# A nanobody against acylphosphatase-1

A phenylalanine on a surface loop, with lysines and an arginine nearby, marks this site on acylphosphatase-1 from Xenopus tropicalis. The binder is a nanobody with three variable loops, CDR1 to CDR3.

Target: MAEEEPISVDYEVFGKVQGVFFRKYTQAEGNRLGLVGWVRNTDTGTVTGQLQGPSEKVREMQIWLQKKGSPKSRITKAQFQNERRIKKLEHSTFSICK

Starting binder: DVQLVESGGGLVQPGGSLRLSCAASGFTFSSFDLGWFRQAPGKEREFIGAIDSGSGSTFYAVSVKGRFTISRDNSKNTLYLQMNSLRPEDTAVYYCAAERYPDSESGPFKEYWGQGTLVTVSS

Co-folded model of the target and the binder:
């Protein structure tokens, strides 16, 4: 039984991603994968947030943010920054922020 | 103007069923994506599922998948949530919400929320 150190990754998603339930589906997928973090709409029409959890699950979530999203979304790109190993999860839930 | 009104909440025993309704007015019902949310005491609001305006396809959060069913009746402008096999952890205020993609006619992004209906599952 191998245990991976959790990681933290920040993200920003571009495209048709506001007004299409994107934040809501992001919370649901984060919860499904057992990740913590947050998601919000930006003033420039993108969606941004943070993912924390086992690296395998964070990689699954990154693929979801790049290629799937909510049913009516159209993702043109997703950018990831500030990837780092962490000693403890810094959030207790996966939150939708305003 | 837009109104969303939930009804059908109440007290139910574990293993029981309830059907919630969300009556909508003030917009073209068929053009909005609609979803159900819940908020248990002391917890954040949880997105539990949605139904697509075009295809009618449904999505469910893993916490309710297989037990809850979302449907809509465009002739009555009503969204439904059928809840089966209820558990004490399903106790929450249930909300419906509507969201529309911004365009040149409709203006900026908007989302609308109902006032909620309480579901209590007693153990």
């Amino acid at each position: 039984m191998a245990e991976e150190e959790p990681i933290s990754v920040d993200y920003e998603v571009f495209g048709k991603v506001q007004g299409v339930f994107f934040r809501k589906y992001t919370q649901a997928e984060g919860n499904r994968l057992g990740l913590v973090g947050w998601v919000r709409n930006t003033d420039t029409g993108t969606v941004t947030g943070q993912l924390q959890g086992p690296s395998e699950k964070v990689r699954e979530m990154q693929i979801w943010l790049q290629k799937k999203g909510s049913p009516k979304s159209r993702i043109t790109k997703a950018q990831f920054q500030n990837e780092r190993r962490i000693k403890k999860l810094e959030h207790s839930t996966f939150s939708i922020c305003k | 103007d837009v109104q969303l009104v939930e009804s059908g909440g109440g007290l139910v025993q574990p293993g029981g069923s309830l059907r919630l309704s969300c009556a909508a007015s003030g917009f073209t019902f068929s053009s909005f994506d609609l979803g159900w949310f819940r908020q248990a005491p002391g917890k954040e609001r949880e997105f539990i599922g949605a139904i697509d305006s075009g295809s009618g396809s449904t999505f469910y959060a893993v916490s309710v998948k297989g037990r809850f069913t979302i449907s809509r009746d465009n002739s009555k402008n009503t969204l439904y949530l059928q809840m089966n096999s209820l558990r004490p952890e399903d106790t929450a205020v249930y909300y419906c919400a509507a969201e529309r993609y911004p365009d040149s006619e409709s203006g900026p992004f908007k989302e609308y929320w109902g006032q909620g209906t309480l579901v209590t599952v007693s153990s």

Every structure and outcome here comes from computation, and none from an experiment. Residues are numbered sequentially along each chain, not by an antibody scheme. Each step edits the working design, the best so far, and is compared with it.

## The target loops around F21 and K72

Step 1. What do G to A at position 35 and Y to W at position 101 do to target engagement?

Prediction: Probably weaken it, so both are dropped. Binder G35 grazes target F21, while binder Y101 rests against target K16 and V20 and shares a backbone hydrogen bond with G19. The variant cannot be placed reliably, leaving the cause open.

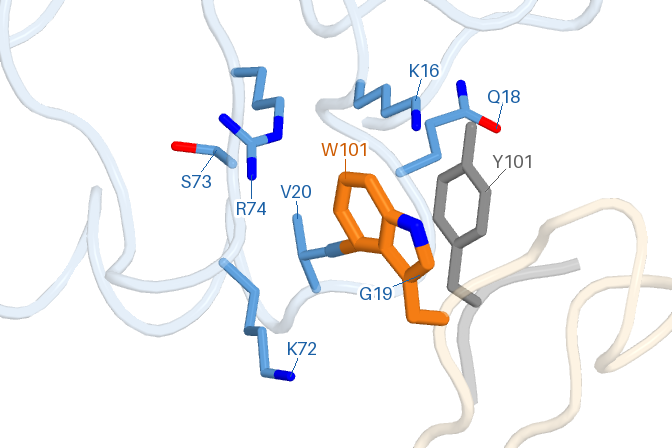
Y to W at position 101, with the old side chain gray, the new one orange, and target residues including K16, G19 and V20 blue. Dashes in these pictures mark polar contacts in a single prediction; the text follows the consensus of the predictions, so the two can differ.

Step 2. True or false: D to E at position 33 with D to T at position 52 weakens binding.

Prediction: False, modelled binding strengthens, and both are kept. Binder D33 contacts target F21 and forms a salt bridge with K72. The longer E33 loses that bridge but touches both residues and V20. Binder T52 sits against target P71 and K72, where D52 only brushes K72. Closer packing may explain the gain.

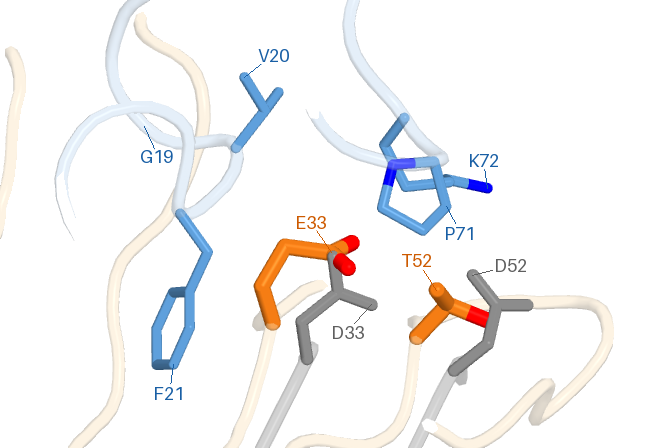
D to E at position 33 and D to T at position 52, beside target V20, F21, P71 and K72.

Step 3. With R to Y at position 100, P to K at position 108 and F to G at position 109, would binding stay the same?

Prediction: No, it is expected to increase, and all three carry forward. Binder P108 has no stable contact, whereas K108 lies against target D43 and hydrogen-bonds to its backbone. Binder G109 trades the ring's packing on target Q18 and G19 for a backbone hydrogen bond to Q18. Binder position 100 stays marginal, and Y101 loses target V20. The new hydrogen bonds may outweigh the lost packing.

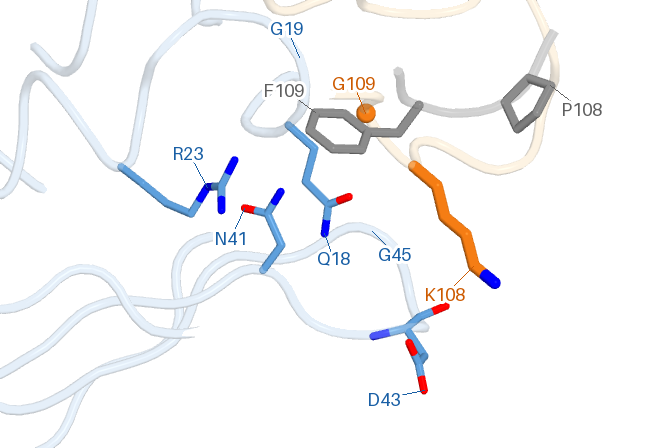
P to K at position 108 and F to G at position 109, near target Q18, G19 and D43.

## The helix at Y25 and its neighboring loops

Step 4. Predict the effect on engagement of G to A at position 35, F to L at position 59 and S to G at position 106.

Prediction: Probably much weaker engagement, so none is kept. Binder F59 covers target Y25 and A28, while the other two make only glancing contact. Losing the ring may matter, but there is no dependable model of this complex.

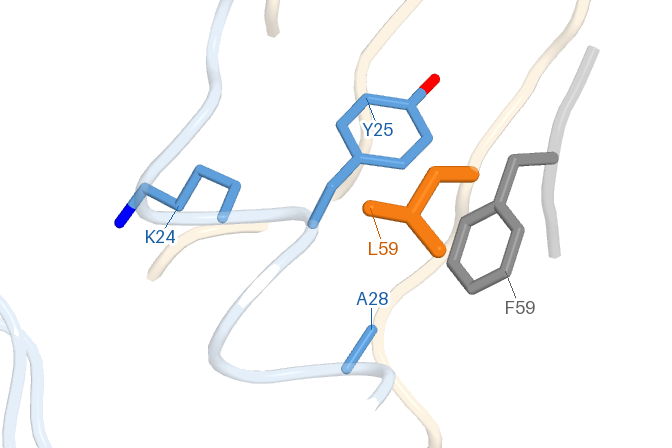
F to L at position 59, facing target K24, Y25 and A28.

Step 5. True or false: Y to H at position 101 with G to Q at position 107 weakens binding.

Prediction: True, computed binding falls sharply, and both are discarded. Binder Y101 leans on target K16 and G19, and binder G107 skims target Q18 and G45. The variant's placement is uncertain, so neither edit can be singled out.

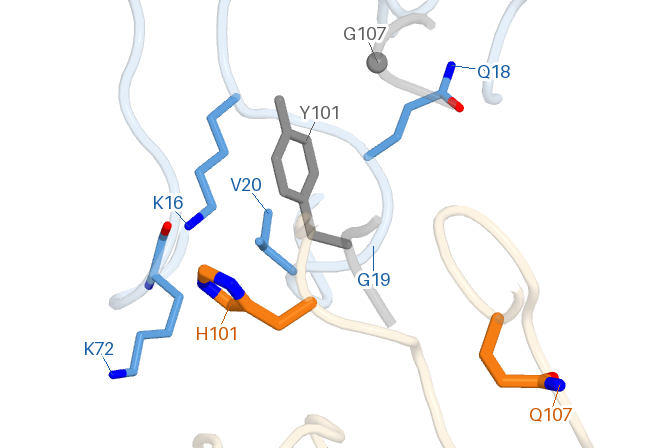
Y to H at position 101 and G to Q at position 107, overlaid on the earlier pose near target K16, Q18 and G19.

Step 6. With E to G at position 33, S to D at position 53 and G to Y at position 109, would binding hold steady?

Prediction: No, it would probably drop steeply, so the working design stands. Binder E33 packs against target V20, F21 and K72, while the backbones of binder S53 and G109 bond to target K72 and Q18, respectively. Glycine cannot supply E33's packing, a plausible cost, although the new contacts are unresolved.

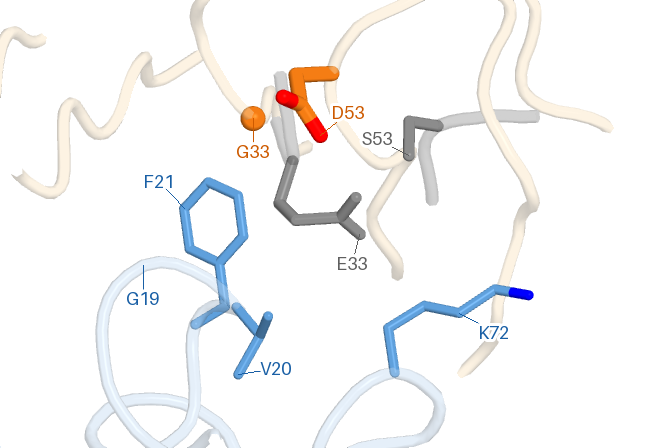
E to G at position 33 and S to D at position 53, with target V20, F21 and K72.

Step 7. How does engagement respond to F to K at position 59 and A to M at position 97?

Prediction: It probably weakens greatly, and neither stays. Binder K59 retains target Y25 but loses A28, while binder M97 presses on target F21, which alanine hardly reaches. Elsewhere, binder A50 loses target Y25, binder E99 its hydrogen bond to target G19, and binder E111 its salt bridge to target K24. These scattered losses suggest a shifted fit.

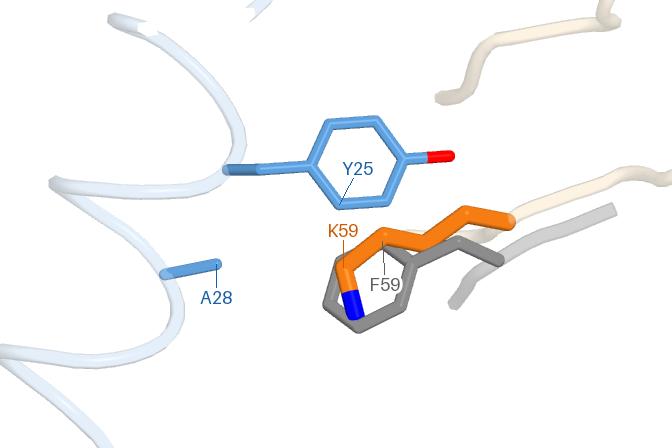
F to K at position 59, opposite target Y25 and A28.

Step 8. True or false: G to Y at position 109 with K to L at position 110 makes a weaker binder.

Prediction: True, far weaker in the model, so both are dropped. Binder K110 only grazes target G19. Tyrosine might crowd binder G109's backbone bond to target Q18, but no trustworthy arrangement emerges to confirm this.

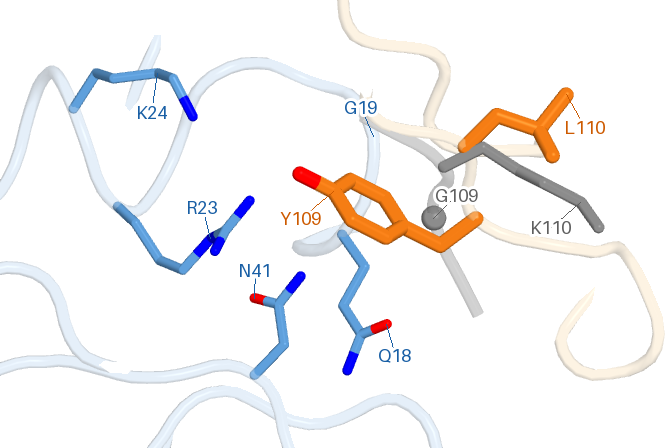
G to Y at position 109 and K to L at position 110, overlaid on the earlier pose by target Q18, G19 and R23.

## The basic residues around F21

Step 9. If G to D at position 54 and P to D at position 102 were the only differences, would binding remain the same?

Prediction: No, it is expected to rise, and both join the working design. Neither original residue has a lasting target contact. Binder D54 now forms a salt bridge with target K72, and binder S57 settles against target P71. Binder D102 still makes no stable contact, so the new charge pair is the likelier explanation.

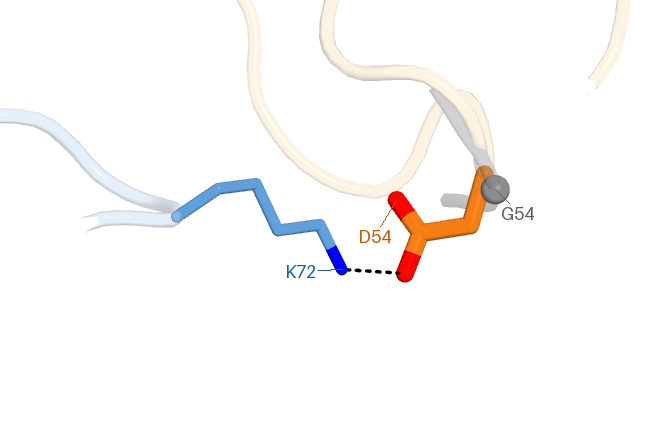
G to D at position 54, beside target K72.

Step 10. Predict the consequence of E to S at position 33 and L to M at position 34.

Prediction: Probably much weaker engagement, and both are set aside. Binder L34 only brushes target F21. Serine may be too short to replace binder E33 against target V20, F21 and K72, though the variant cannot be positioned confidently.

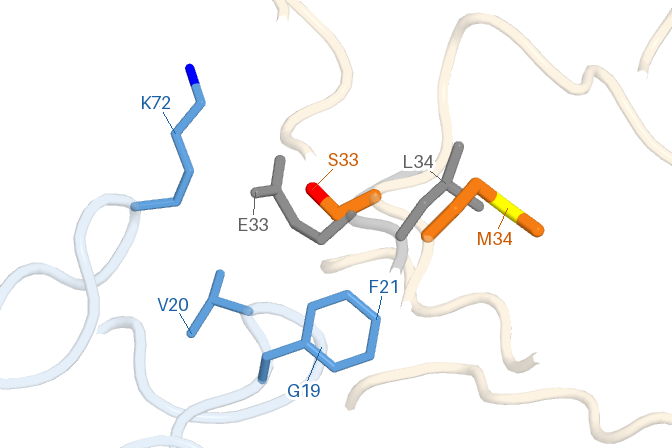
E to S at position 33 and L to M at position 34, near target V20, F21 and K72.

Step 11. True or false: E to Y at position 99 with Y to L at position 101 weakens binding.

Prediction: True, modelled binding is far weaker, and neither is kept. Binder E99 hydrogen-bonds to the backbone of target G19, V20 and F21 and forms salt bridges with R23 and K24. Binder Y101 touches target K16. The new geometry is uncertain, but a neutral tyrosine is unlikely to reproduce the carboxylate's network.

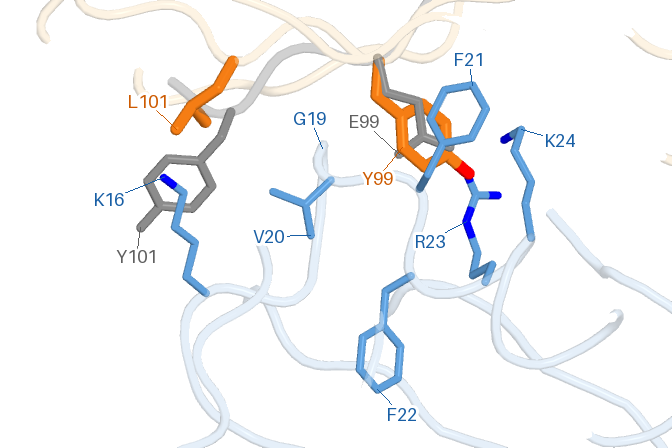
E to Y at position 99 and Y to L at position 101, overlaid on the earlier pose with target K16, F21, R23 and K24.

Step 12. With S to Y at position 53 and Y to H at position 100, would binding be unchanged?

Prediction: No, it would probably decrease, so both are dropped. Binder Y53 lies against target K72, which serine scarcely meets, and binder position 100 still skims target G19. These contacts do not explain the loss.

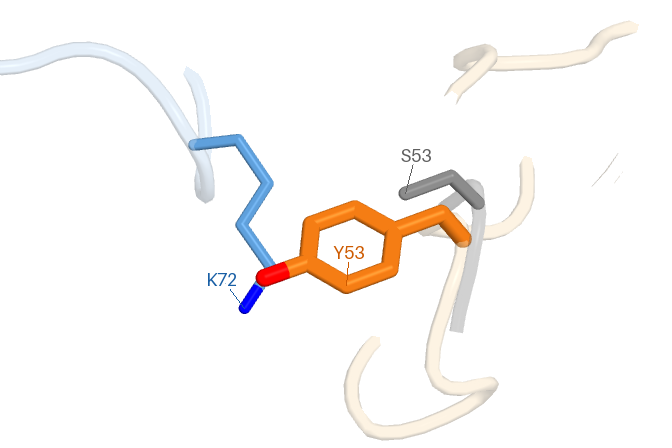
S to Y at position 53, next to target K72.

Step 13. What happens to engagement with D to N at position 54 and K to Q at position 110?

Prediction: It probably falls a long way, and the working design stands. Binder N54 offers target K72 a hydrogen bond in place of the salt bridge. Binder S57 loses target P71, and Q110 loses the faint touch on target G19. Together with step 9, this suggests that charge matters at position 54, though neither step isolates it.

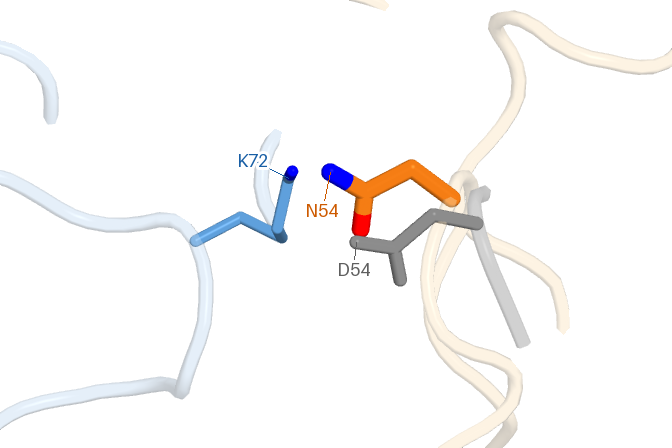
D to N at position 54, with target K72.

## The edge along K16, Q18 and D43

Step 14. True or false: L to H at position 34 with Y to F at position 101 weakens binding.

Prediction: True, computed binding declines, and neither stays. Binder F101 keeps target K16 and adds G19, while binder position 34 still grazes target F21. The contacts give no clear cause, though histidine might disturb the nanobody's own core.

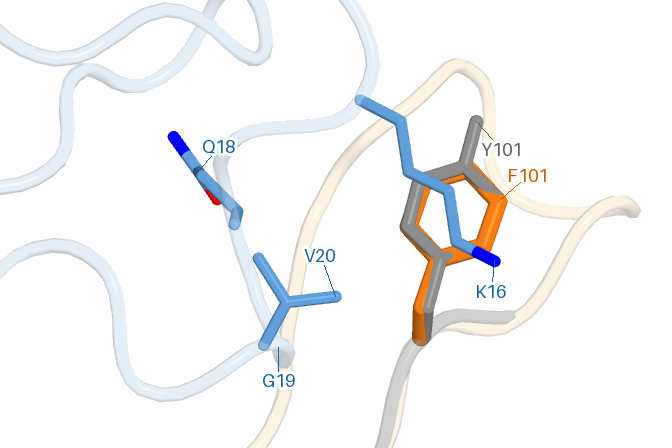
Y to F at position 101, near target K16, Q18, G19 and V20.

Step 15. With G to S at position 107 and G to Q at position 109, would binding stay level?

Prediction: No, a large decrease is expected, so both glycines remain. Binder S107 adds a faint touch on target T44 to those on Q18 and G45. Binder Q109 packs against target Q18 but loses the backbone hydrogen bond. Glycine may permit a loop shape that larger residues resist.

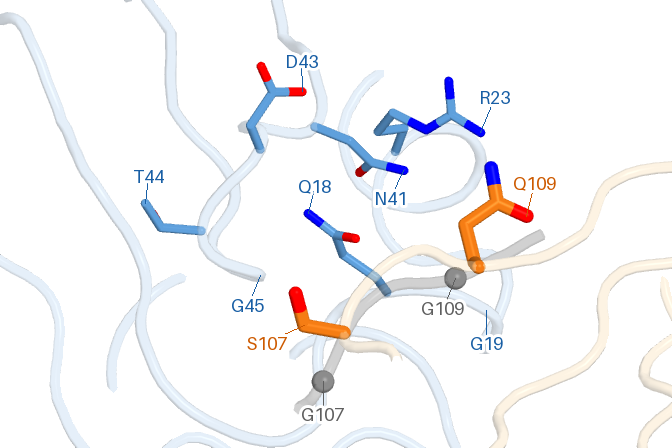
G to S at position 107 and G to Q at position 109, beside target Q18, T44 and G45.

Step 16. Predict the effect of A to M at position 97 and K to T at position 108.

Prediction: Probably weaker engagement, and both are discarded. Binder M97 gains packing on target F21 and K24, but binder F47 loses target Y25. Binder T108 lacks lysine's hydrogen bond to the target D43 backbone, perhaps because it is too short.

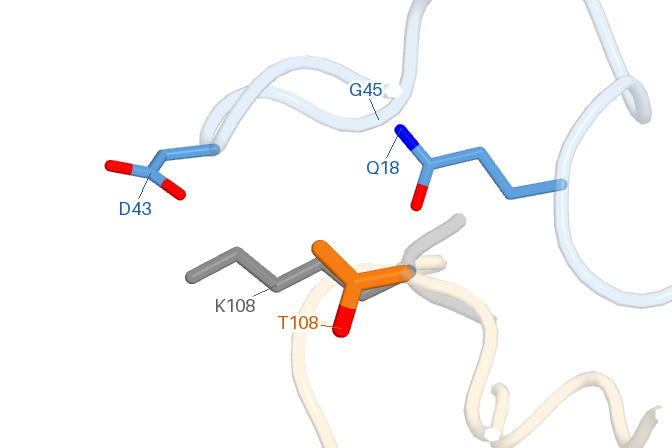
K to T at position 108, near target Q18, D43 and G45.

## The whole interface

The best design carries the edits from steps 2, 3 and 9. Its predicted binding is far stronger than the starting binder's, with moderate confidence in the modelled interface.

Final binder: DVQLVESGGGLVQPGGSLRLSCAASGFTFSSFELGWFRQAPGKEREFIGAITSDSGSTFYAVSVKGRFTISRDNSKNTLYLQMNSLRPEDTAVYYCAAEYYDDSESGKGKEYWGQGTLVTVSS

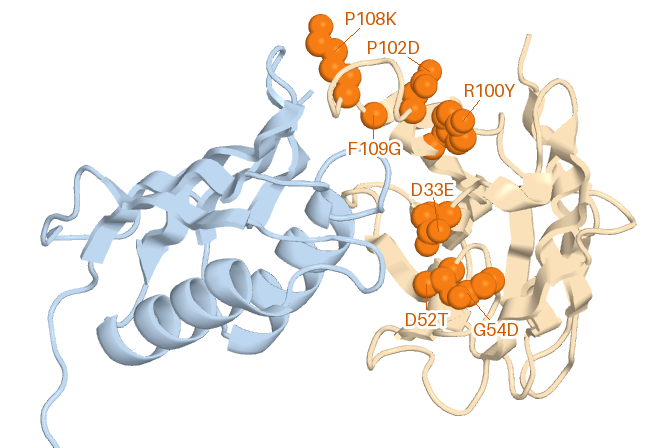
The final complex, with the target pale blue, the binder pale orange and side chains that differ from the start as orange spheres.

The predictions favor acidic binder residues facing the target's basic ones: E99 and E111 at target R23 and K24, and D54 at target K72. Around target F21 and Y25, they favor packing from binder E33 and aromatic F59, alongside the unedited F37, F47 and A50. At the edges, they favor binder T52 against target P71, Y101 against target K16, a long K108 reaching target D43, and a flexible G109 beside target Q18.

They disfavor neutralizing binder position 54 or 99, shortening 33 or 108, replacing F59 or Y101, and enlarging 35, 97, 107 or 109. Because every step combines edits, each of these preferences remains an inference.